This site poses a mixed chemical problem. One stretch of the target's surface puts acidic side chains next to greasy ones, so a binder there needs positive charge and nonpolar surface side by side. Another stretch exposes the backbone of a strand, which a binder can pair with through its own backbone. A third offers small and nonpolar residues on loops, where shape matters more than charge.

The target is a bacterial site-specific DNA-methyltransferase (adenine-specific), an enzyme that adds methyl groups to adenines in DNA; the sequence shown may be one domain of it.

Target sequence: MSSGLWDEIGARMRSHGYMKGVERTVERVRRNGEIFTPTDLVIEMIREIPLNDLGPGRTVLDPACGDGQFLVAAKWVKILHHGMREADALTDIYGIDIMRDNVELCRLRLGGGTIVVGDTLQPMRRLREQSEEDRRTMLALFGDSTEPQTLSDFADEELAVS

Starting binder, a 75-residue minibinder: MSETIEKNLEIAKRMLKKLKKYLEEYDDDEDDPDEIYELWLKFVNPPINRLNKNPSSSGNFIFIGAEFKDEFKGF

Modelled complex:
């Protein structure tokens, strides 16, 4: 027996005009060295997250978001279960993907959110296809630029050893 | 604070186990589900640790995602 919530979320994940011709079911989809997760599997996986952890102000990050399957599901949990306005739900939603084409598709499907081109494993690295805005977002999420050598306080401790 | 990170990692592990089970049922000899599972765990841990160290981060970020990329195999 499926809940009405998860059936509705699945329907919304499949109904976006972009999804025509790229519909995902239980079958595995592989493109350009990527494995795209079918809608039914996405729902099965996201149900591992307690609904309250997807409530208002609870931020969600997909660090390799692809075309946004998990983030679309999270958006609709926030809207349908928690009663959030779409604009408010999108302020909680973050996505990172190294491929610009994936980021553009994810933005289209979501209609918003903080979806950026970035390398999650090397967040400070500048990518050729990364806009300045996306780079600033990555820096804000993951921390500081390089500090000056005046942070050589460890050299003082090293001096005590010598 | 460390309880939030541990909770998020446990959730991610349960999600990845579902992905691993799905991949084991998929008849494609090119993929090793255990290798994909381990690569994905390596993918999740560094960003969680960096977000925890960032004092400007306000988030209890729930890490989700199942998109596997061949470039992760080089880590």
């Amino acid at each position: 027996m499926s809940s009405g919530l998860w059936d509705e979320i699945g329907a919304r994940m499949r109904s976006h005009g972009y999804m025509k011709g790229v519909e995902r079911t239980v079958e595995r989809v592989r493109r350009n060295g990527e494995i795209f997760t079918p809608t039914d599997l996405v729902i099965e996986m996201i149900r591992e997250i307690p609904l309250n952890d997807l409530g208002p102000g609870r931020t969600v990050l997909d660090p390799a978001c692809g075309d946004g399957q998990f983030l679309v599901a999270a958006k609709w949990v926030k809207i349908l279960h928690h009663g959030m306005r779409e604009a408010d739900a999108l302020t909680d939603i973050y996505g990172i993907d190294i491929m610009r084409d994936n980021v553009e598709l994810c933005r289209l499907r979501l209609g918003g959110g903080t979806i950026v081109v970035g390398d999650t494993l090397q967040p400070m690295r500048r990518l050729r296809e990364q806009s300045e805005e996306d780079r600033r977002t990555m820096l804000a999420l993951f921390g500081d630029s390089t500090e000056p050598q005046t942070l050589s306080d460890f050299a003082d401790e090293e001096l005590a050893v010598s | 604070m460390s309880e939030t990170i541990e909770k998020n990692l446990e959730i991610a592990k349960r999600m990845l186990k579902k992905l691993k089970k799905y991949l084991e049922e998929y008849d494609d000899d090119e993929d090793d589900p255990d290798e994909i599972y381990e690569l994905w765990l390596k993918f999740v841990n560094p960003p969680i640790n960096r977000l925890n160290k960032n004092p400007s981060s306000s988030g209890n970020f729930i890490f989700i995602g199942a998109e596997f990329k061949d470039e992760f195999k080089g880590f």

Every structure and every outcome here is a prediction model's view of the interface, not a laboratory measurement, and whether any of these designs really binds is unknown.

In the starting model, binder helix 1 lies along the target's Glu44, Met45, Glu48 and Ile49. Binder Arg14 and Lys18 form salt bridges with Glu48, Lys7 forms one with Asp53, and Met15 and Leu19 cover Met45. Binder helix 2 faces the target's Thr120, Leu121 and Phe142. The loop from Phe61 to Ile64 runs beside the target strand around Leu61, with backbone-to-backbone hydrogen bonds. Each trial below changes the incumbent, the best design so far.

## Trial 1: Arg50→Met and Phe72→Ile

Arg50, on binder helix 2, rests against the target's Phe142. Phe72, in the C-terminal loop, only grazes the target's Ala64. The incumbent here is the starting design.

The double replacement is predicted to bind better, and it becomes the incumbent. Met50 now covers both Leu141 and Phe142 of the target, while Ile72 has no steady contact. The binder's placement also moves, so the gain cannot be assigned to one residue. A likely contribution is that methionine, being uncharged, suits these nonpolar neighbors better than arginine.

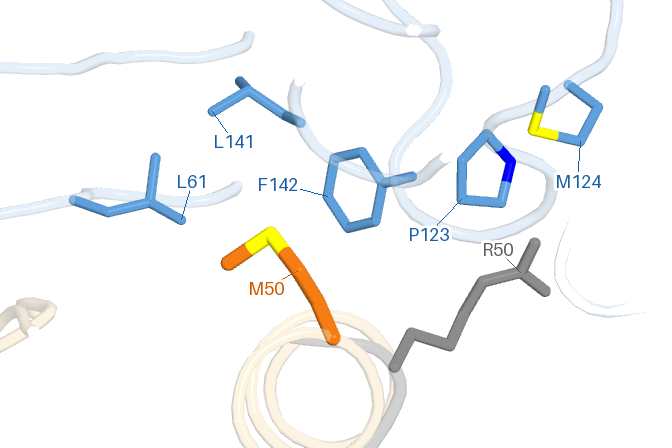
Arg50→Met, with the old side chain in gray, the new one in orange and the target's Leu61, Pro123, Met124, Leu141 and Phe142 in blue. In every panel, a dashed line is a polar contact in that particular model; the text counts only contacts that most of the models share.

## Trial 2: Asp28→Tyr and Ile62→Leu

Asp28, in the loop between the helices, has no steady target contact. Ile62 sits on the target's Ile49, and its backbone hydrogen-bonds with the backbone of the target's Leu61.

This pair is predicted to bind far more weakly, and the incumbent stays. The model no longer places the binder with confidence, so there are no new contacts to interpret. Isoleucine to leucine is a mild change, but the trial cannot show which replacement does the harm.

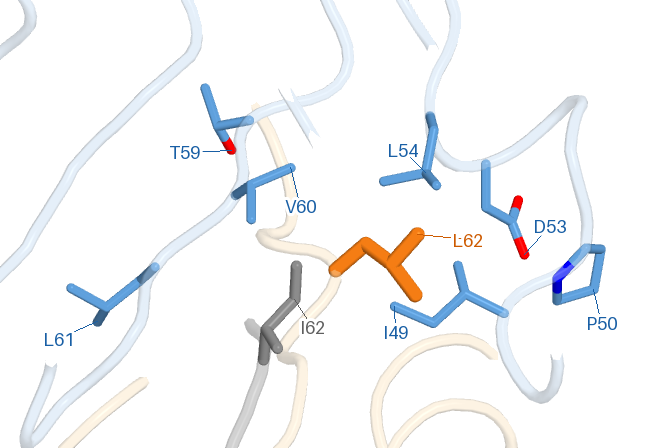
Ile62→Leu, laid onto the earlier design's pose, near the target's Ile49, Asp53, Thr59 and Leu61.

## Trial 3: Gly59→Asp and Ile62→Pro

Gly59 precedes the strand-pairing loop and touches nothing steadily. Ile62 has the same role as before: a side chain on the target's Ile49 and a backbone bond to Leu61.

The variant comes out far behind in the prediction, and the incumbent is kept. Again the model gives no trustworthy placement. Proline's backbone is stiff and less able to hydrogen-bond, which may suit a backbone-paired position poorly, though Asp59 could also contribute.

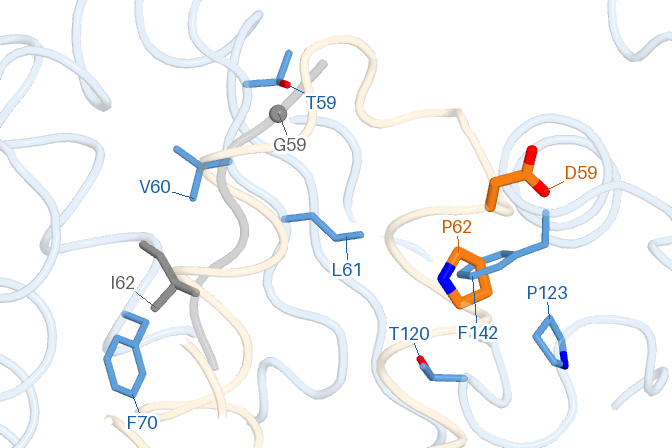
Ile62→Pro and Gly59→Asp, laid onto the earlier design's pose, near the target's Thr59, Val60, Leu61 and Phe70.

## Trial 4: Asp28→Lys, Phe61→Met and Phe63→Tyr

Asp28 is still without a steady contact. Phe61 lies on the target's Leu61, and Phe63 comes only marginally close to the target's Asp62 and Phe70.

With all three in place, the design is predicted to bind far worse than the incumbent, which remains. The interface is not confidently modeled. The replacements reverse a charge, remove an aromatic ring and add a hydroxyl, and nothing here separates their effects.

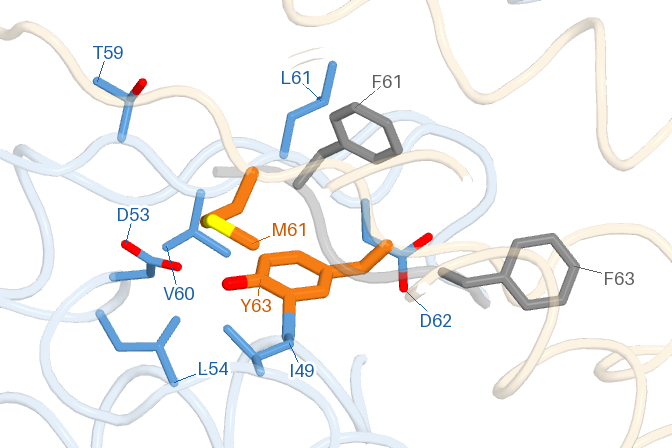
Phe63→Tyr and Phe61→Met near the target's Ile49, Thr59, Leu61 and Asp62.

## Trial 5: Phe63→Tyr and Ile64→Phe

Both residues belong to the strand-pairing loop. Phe63 has its marginal contacts with the target's Asp62 and Phe70; Ile64 has similarly light ones with Asp62, Pro63 and Phe70.

Far weaker binding is predicted, so the incumbent carries on. No reliable contacts replace the old ones. The added hydroxyl at 63 and the larger ring at 64 may both fit this loop badly, but they are tested only together.

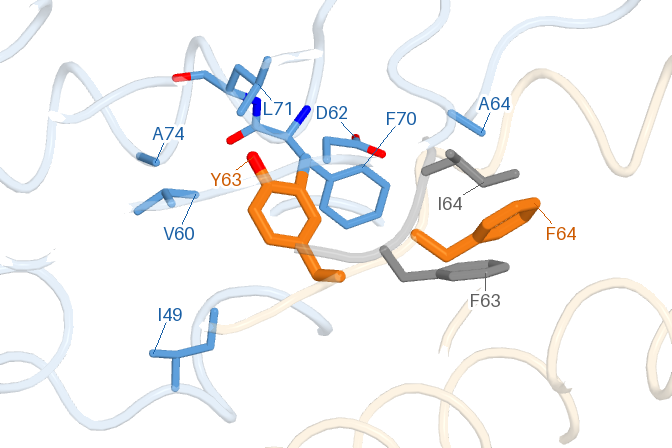
Phe63→Tyr and Ile64→Phe near the target's Ile49, Val60, Asp62 and Phe70.

## Trial 6: Lys7→Tyr, Ile11→Leu and Leu19→Trp

All three sit on binder helix 1. Lys7 forms a salt bridge with the target's Asp53, Ile11 rests on Ile49, and Leu19 rests on Met45.

The triple replacement is predicted to bind more weakly, and the incumbent holds. Contacts survive: Tyr7 hydrogen-bonds to Asp53, Leu11 reaches Glu48 as well as Ile49, and Trp19 still covers Met45. One plausible cost is the lost positive charge opposite Asp53, but the binder also shifts, and the contacts alone do not settle the matter.

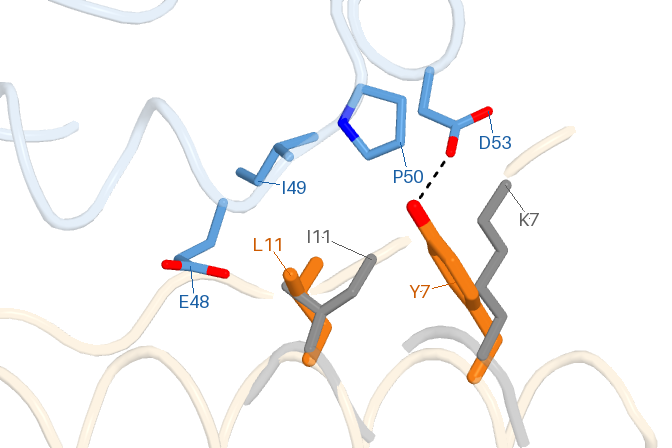
Ile11→Leu and Lys7→Tyr near the target's Glu48, Ile49, Pro50 and Asp53.

## Trial 7: Glu67→Ala and Phe75→Leu

Binder Glu67 lies close to the target's own Asp67, two like charges together. Phe75, the last residue, rests on the target's Ile98.

The variant is predicted to bind about as well as the incumbent, which is retained. Ala67 now sits against the target's Phe36, and Leu75 moves to Leu121. Relieving a charge clash might be expected to help, but contacts shift elsewhere too, with Pro47 leaving Thr120, and any benefit may be offset.

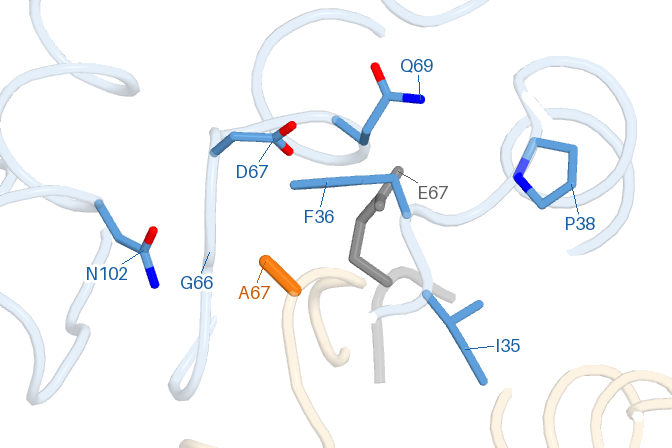
Glu67→Ala near the target's Phe36, Pro38, Gly66 and Asp67.

## Trial 8: Pro46→Asn and Phe75→Ile

Pro46, on helix 2, lies on the target's Thr120. Phe75 again starts on Ile98.

In the prediction this one draws level with the incumbent, and it is not carried forward. Asn46 makes only slight contact with the target's Leu121, and Ile75 has no steady contact. Meanwhile Leu51 gains Leu141 and Phe142, as Pro47 gives up Leu61 and Pro63. Such an exchange is consistent with a result near zero.

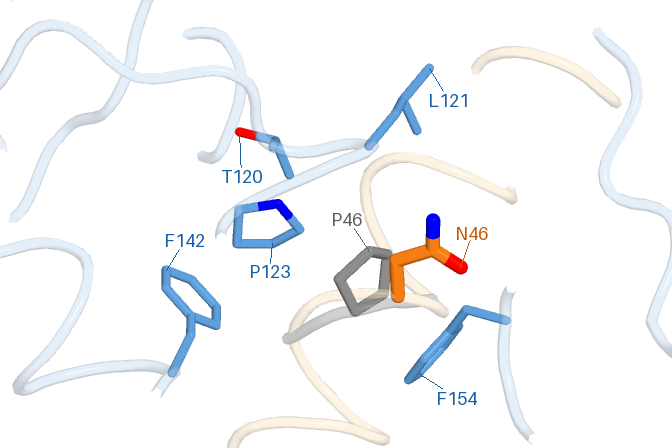
Pro46→Asn near the target's Thr120, Leu121, Pro123 and Phe142.

## Trial 9: Ala66→Ser and Phe75→Trp

Ala66, in the C-terminal loop, brushes the target's Phe70. Phe75 is on Ile98.

Here the prediction falls far behind the incumbent, which stays. The model offers no dependable placement. Serine is a small but polar change beside an aromatic ring, and tryptophan is a bulky one at the chain's end; either could be responsible.

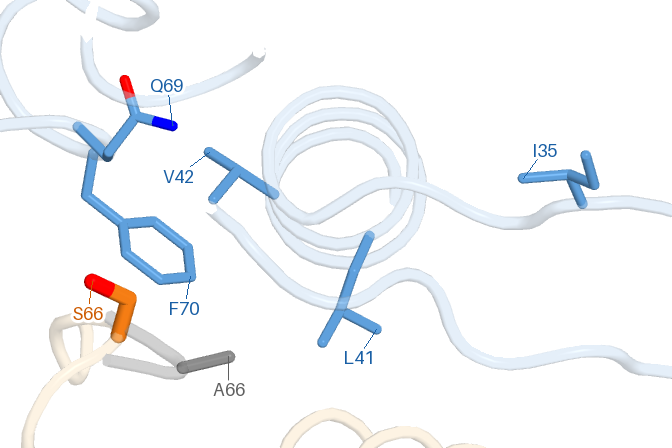
Ala66→Ser near the target's Ile35, Leu41, Gln69 and Phe70.

## Trial 10: Pro46→Lys and Phe61→Leu

Pro46 touches the target's Thr120, and Phe61 lies on Leu61.

No real difference from the incumbent is predicted, and the incumbent remains. Lys46 now lies along the target's Leu121, while Leu61 of the binder keeps only a faint contact with Leu61 of the target. Elsewhere, Arg14 loses its hydrogen bond to the backbone of Glu48 and Pro47 gains Phe142. The smaller side chain at 61 probably covers less surface, but the overall balance is unchanged.

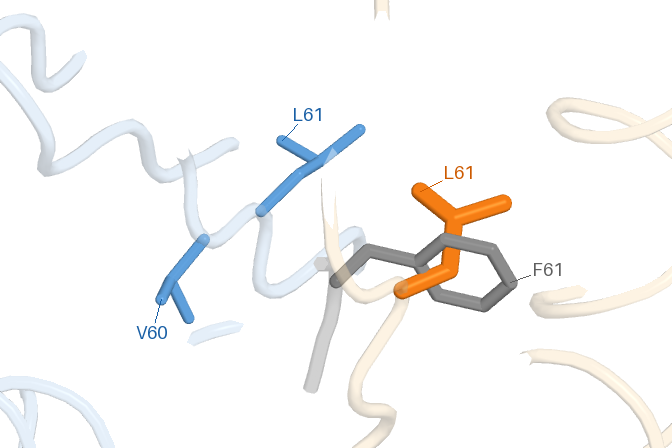
Phe61→Leu near the target's Val60 and Leu61.

## Trial 11: Ile11→Lys, Lys18→Arg and Tyr22→Ile

On helix 1, Ile11 covers the target's Ile49. Lys18 forms salt bridges with Glu44 and Glu48 and lies along Met45. Tyr22 rests on Phe36 and Leu41, and its side chain hydrogen-bonds to the backbone of Phe36.

The set is predicted to bind far more weakly, leaving the incumbent in place. No confident contacts remain. Lys18→Arg preserves the charge, so the likelier problems are a charge placed against Ile49 and the loss of tyrosine's ring and hydroxyl, though this remains a guess.

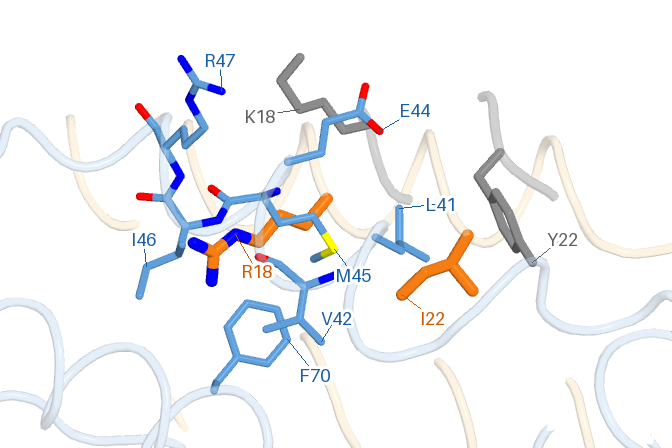
Lys18→Arg and Tyr22→Ile, laid onto the earlier design's pose, near the target's Leu41, Glu44, Met45 and Phe70.

## Trial 12: Ile11→Tyr and Leu19→Ser

Ile11 and Leu19 hold their nonpolar contacts with the target's Ile49 and Met45.

The pair comes out far behind in the prediction, and the incumbent stands. The binder is no longer placed reliably. Serine is small and polar, so it would cover Met45 poorly; tyrosine is much larger than isoleucine and may crowd its surroundings.

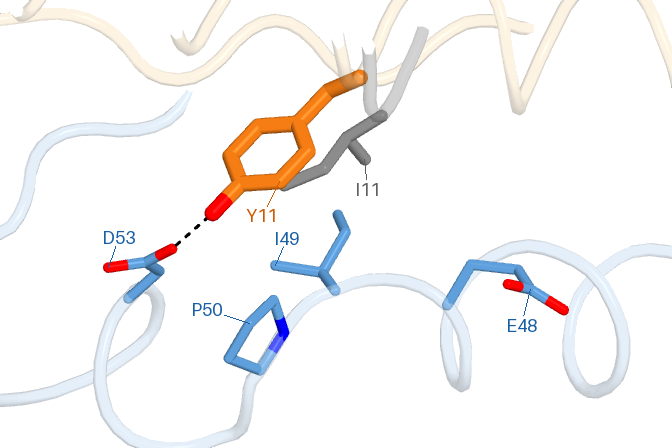
Ile11→Tyr near the target's Glu48, Ile49, Pro50 and Asp53.

## Trial 13: Leu19→Ile and Lys69→Glu

Leu19 covers the target's Met45. Lys69, in the C-terminal loop, has a passing contact with Val29.

Binding is predicted to be far worse, and the incumbent is unchanged. There is no confident interface to read. Leucine and isoleucine are equally greasy but differ in shape, while the other replacement reverses a charge; the trial does not isolate either effect.

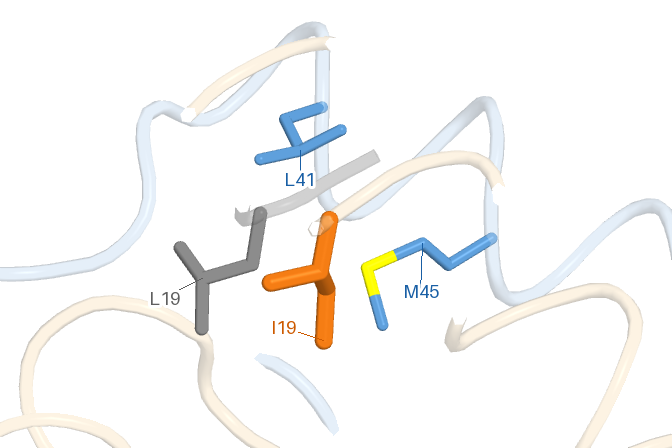
Leu19→Ile near the target's Leu41 and Met45.

## Trial 14: Arg14→His, Ala66→Lys and Phe68→Val

Arg14 forms a salt bridge with the target's Glu48 and hydrogen-bonds to its backbone. Ala66 skims Phe70, and Phe68 skims Ile35.

The triple replacement is predicted to bind far more weakly than the incumbent, which persists. Its placement is unreliable. Histidine is shorter and mostly uncharged at neutral pH, so a weakened pairing with Glu48 is a reasonable suspect, but not an isolated one.

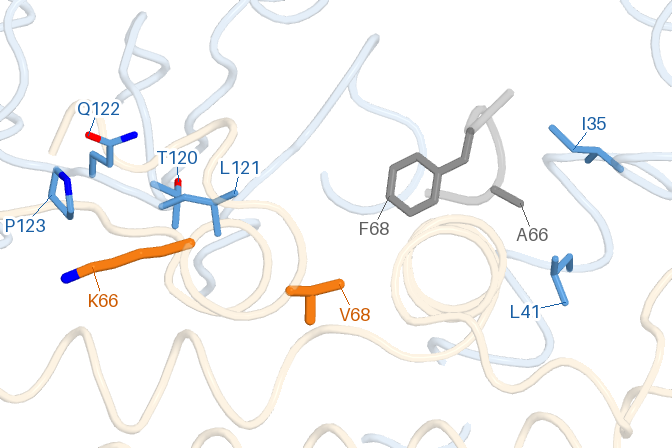
Phe68→Val and Ala66→Lys, laid onto the earlier design's pose, near the target's Ile35, Leu41, Thr120 and Leu121.

## Trial 15: Pro46→Ile, Asn49→Glu and Ile62→Leu

Pro46 touches the target's Thr120, and Asn49, also on helix 2, touches nothing steadily. Ile62 sits on Ile49, with its backbone bonded to Leu61.

This combination comes out ahead in the prediction and becomes the incumbent. Ile46 reaches the target's Leu121 and Pro123, Leu62 covers Leu61, and Glu49 stays without contact. Added greasy surface at 46 may help, but three replacements and a shifted binder share the credit. Leu62 is evidently tolerated in this setting, unlike the pairing with Tyr28.

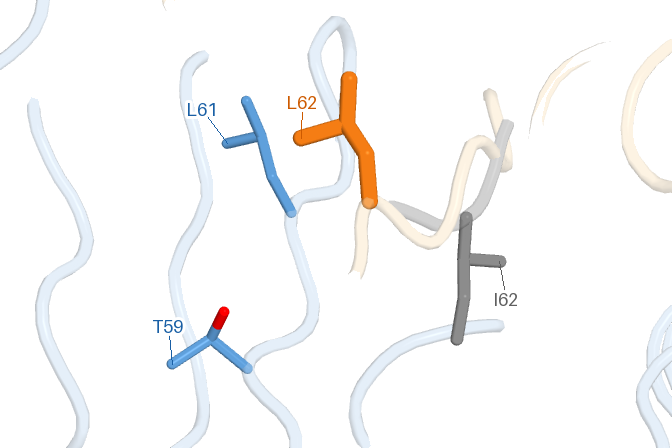
Ile62→Leu, with the old binder laid onto the new pose, near the target's Thr59 and Leu61.

## Trial 16: Met15→Arg and Ser57→Met

Met15, at the heart of helix 1, covers the target's Met45, Glu48, Ile49 and Phe70. Ser57, in the loop after helix 2, barely meets Leu141.

The variant is predicted to bind worse, and the incumbent is retained. Met57 gains contact with Tyr94 and Leu141, but Arg15 keeps only Met45, and neighboring Ile11, Arg14 and Lys18 each lose a contact. A charged side chain probably suits this largely nonpolar patch poorly, even with Glu48 nearby.

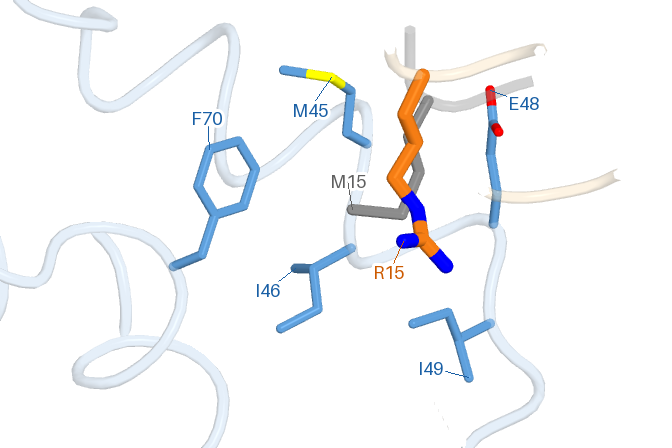
Met15→Arg near the target's Met45, Glu48, Ile49 and Phe70.

## Trial 17: Pro47→Val and Phe75→Leu

Pro47, on helix 2, lies on the target's Thr120 and Phe142. Phe75 no longer has a steady contact.

The pair is predicted to bind more tightly, and it is the new incumbent. Val47 settles on the target's Leu61 and Pro63; Leu75 remains without contact. Ile46 and Met50 also exchange partners as the binder moves. Valine's nonpolar side chain matches its new neighbors, which may be part of the gain.

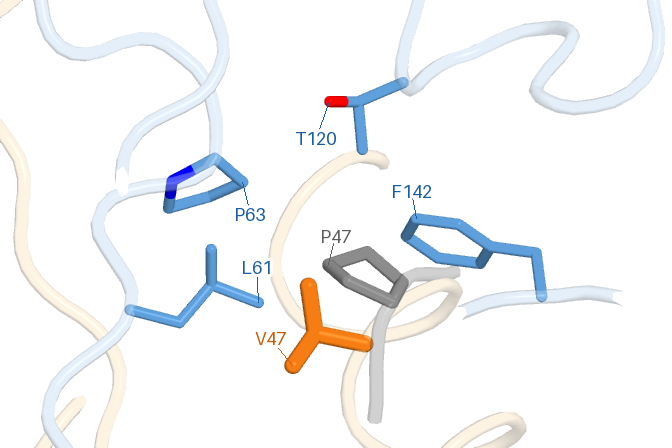
Pro47→Val near the target's Leu61, Pro63, Thr120 and Phe142.

## Trial 18: Phe63→Val and Glu71→Asp

Phe63 now has only light contact with the target's Ile49 and Leu61. Glu71, in the C-terminal loop, has none that is steady.

The replacements are predicted to bind better, and they are carried forward. Val63 rests on the target's Pro63, while Asp71 still touches nothing steadily. Val47 and Met50 both gain Thr120. A smaller nonpolar side chain may fit this loop better than a large ring, although the binder's overall shift clouds the assignment.

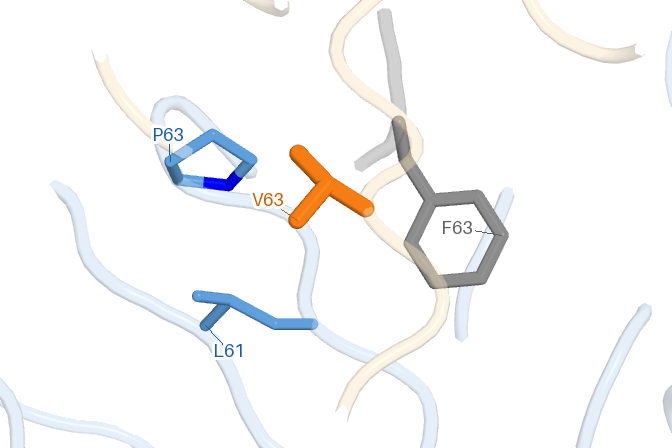
Phe63→Val, with the old binder laid onto the new pose, near the target's Leu61 and Pro63.

## The final design

The last incumbent is the best design overall, predicted to bind far better than the starting one, with a confidently modeled interface.

Final binder: MSETIEKNLEIAKRMLKKLKKYLEEYDDDEDDPDEIYELWLKFVNIVIEMLNKNPSSSGNFLVIGAEFKDDIKGL

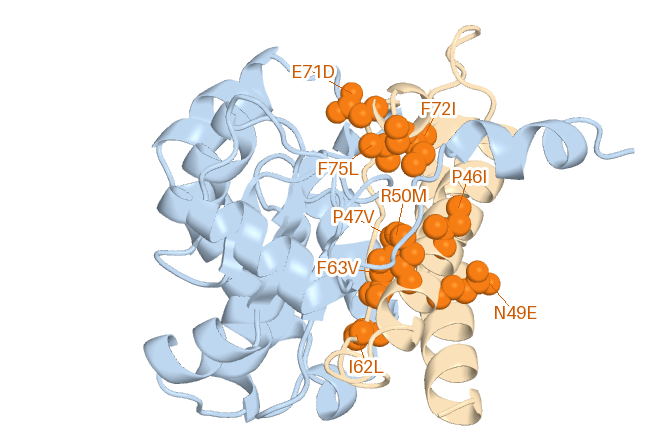
The whole final complex, with the target in pale blue, the binder in pale orange and the side chains that differ from the start as orange spheres.

## What this target wants from a binder

On helix 1, the predictions favor positive charge facing the target's acids: Lys7 toward Asp53, and Arg14 and Lys18 toward Glu48. Between them, Ile11, Met15 and Leu19 supply nonpolar cover for Ile49, Met45 and Phe70. Every replacement tried at these six positions falls behind, though always in company, so the safest course is to keep them. Tyr22, against Val29, Phe36 and Leu41, deserves the same caution.

On helix 2, uncharged, greasy side chains do well: Ile46, Val47 and Met50 all arrive in variants predicted to improve. Position 46 also accepts asparagine or lysine without a clear change.

In the pairing loop, backbone bonds to Thr59 and Leu61 run alongside compact nonpolar side chains. Leucine at 62 works in the final setting, while proline there is best avoided. At 63, valine is favored over phenylalanine, and both variants with tyrosine do far worse. At the C-terminal end, leucine or isoleucine can stand in for Phe75, but the variant with tryptophan fails badly.

Because nearly all these lessons come from combined replacements, they are best treated as starting hypotheses, to be tested one residue at a time.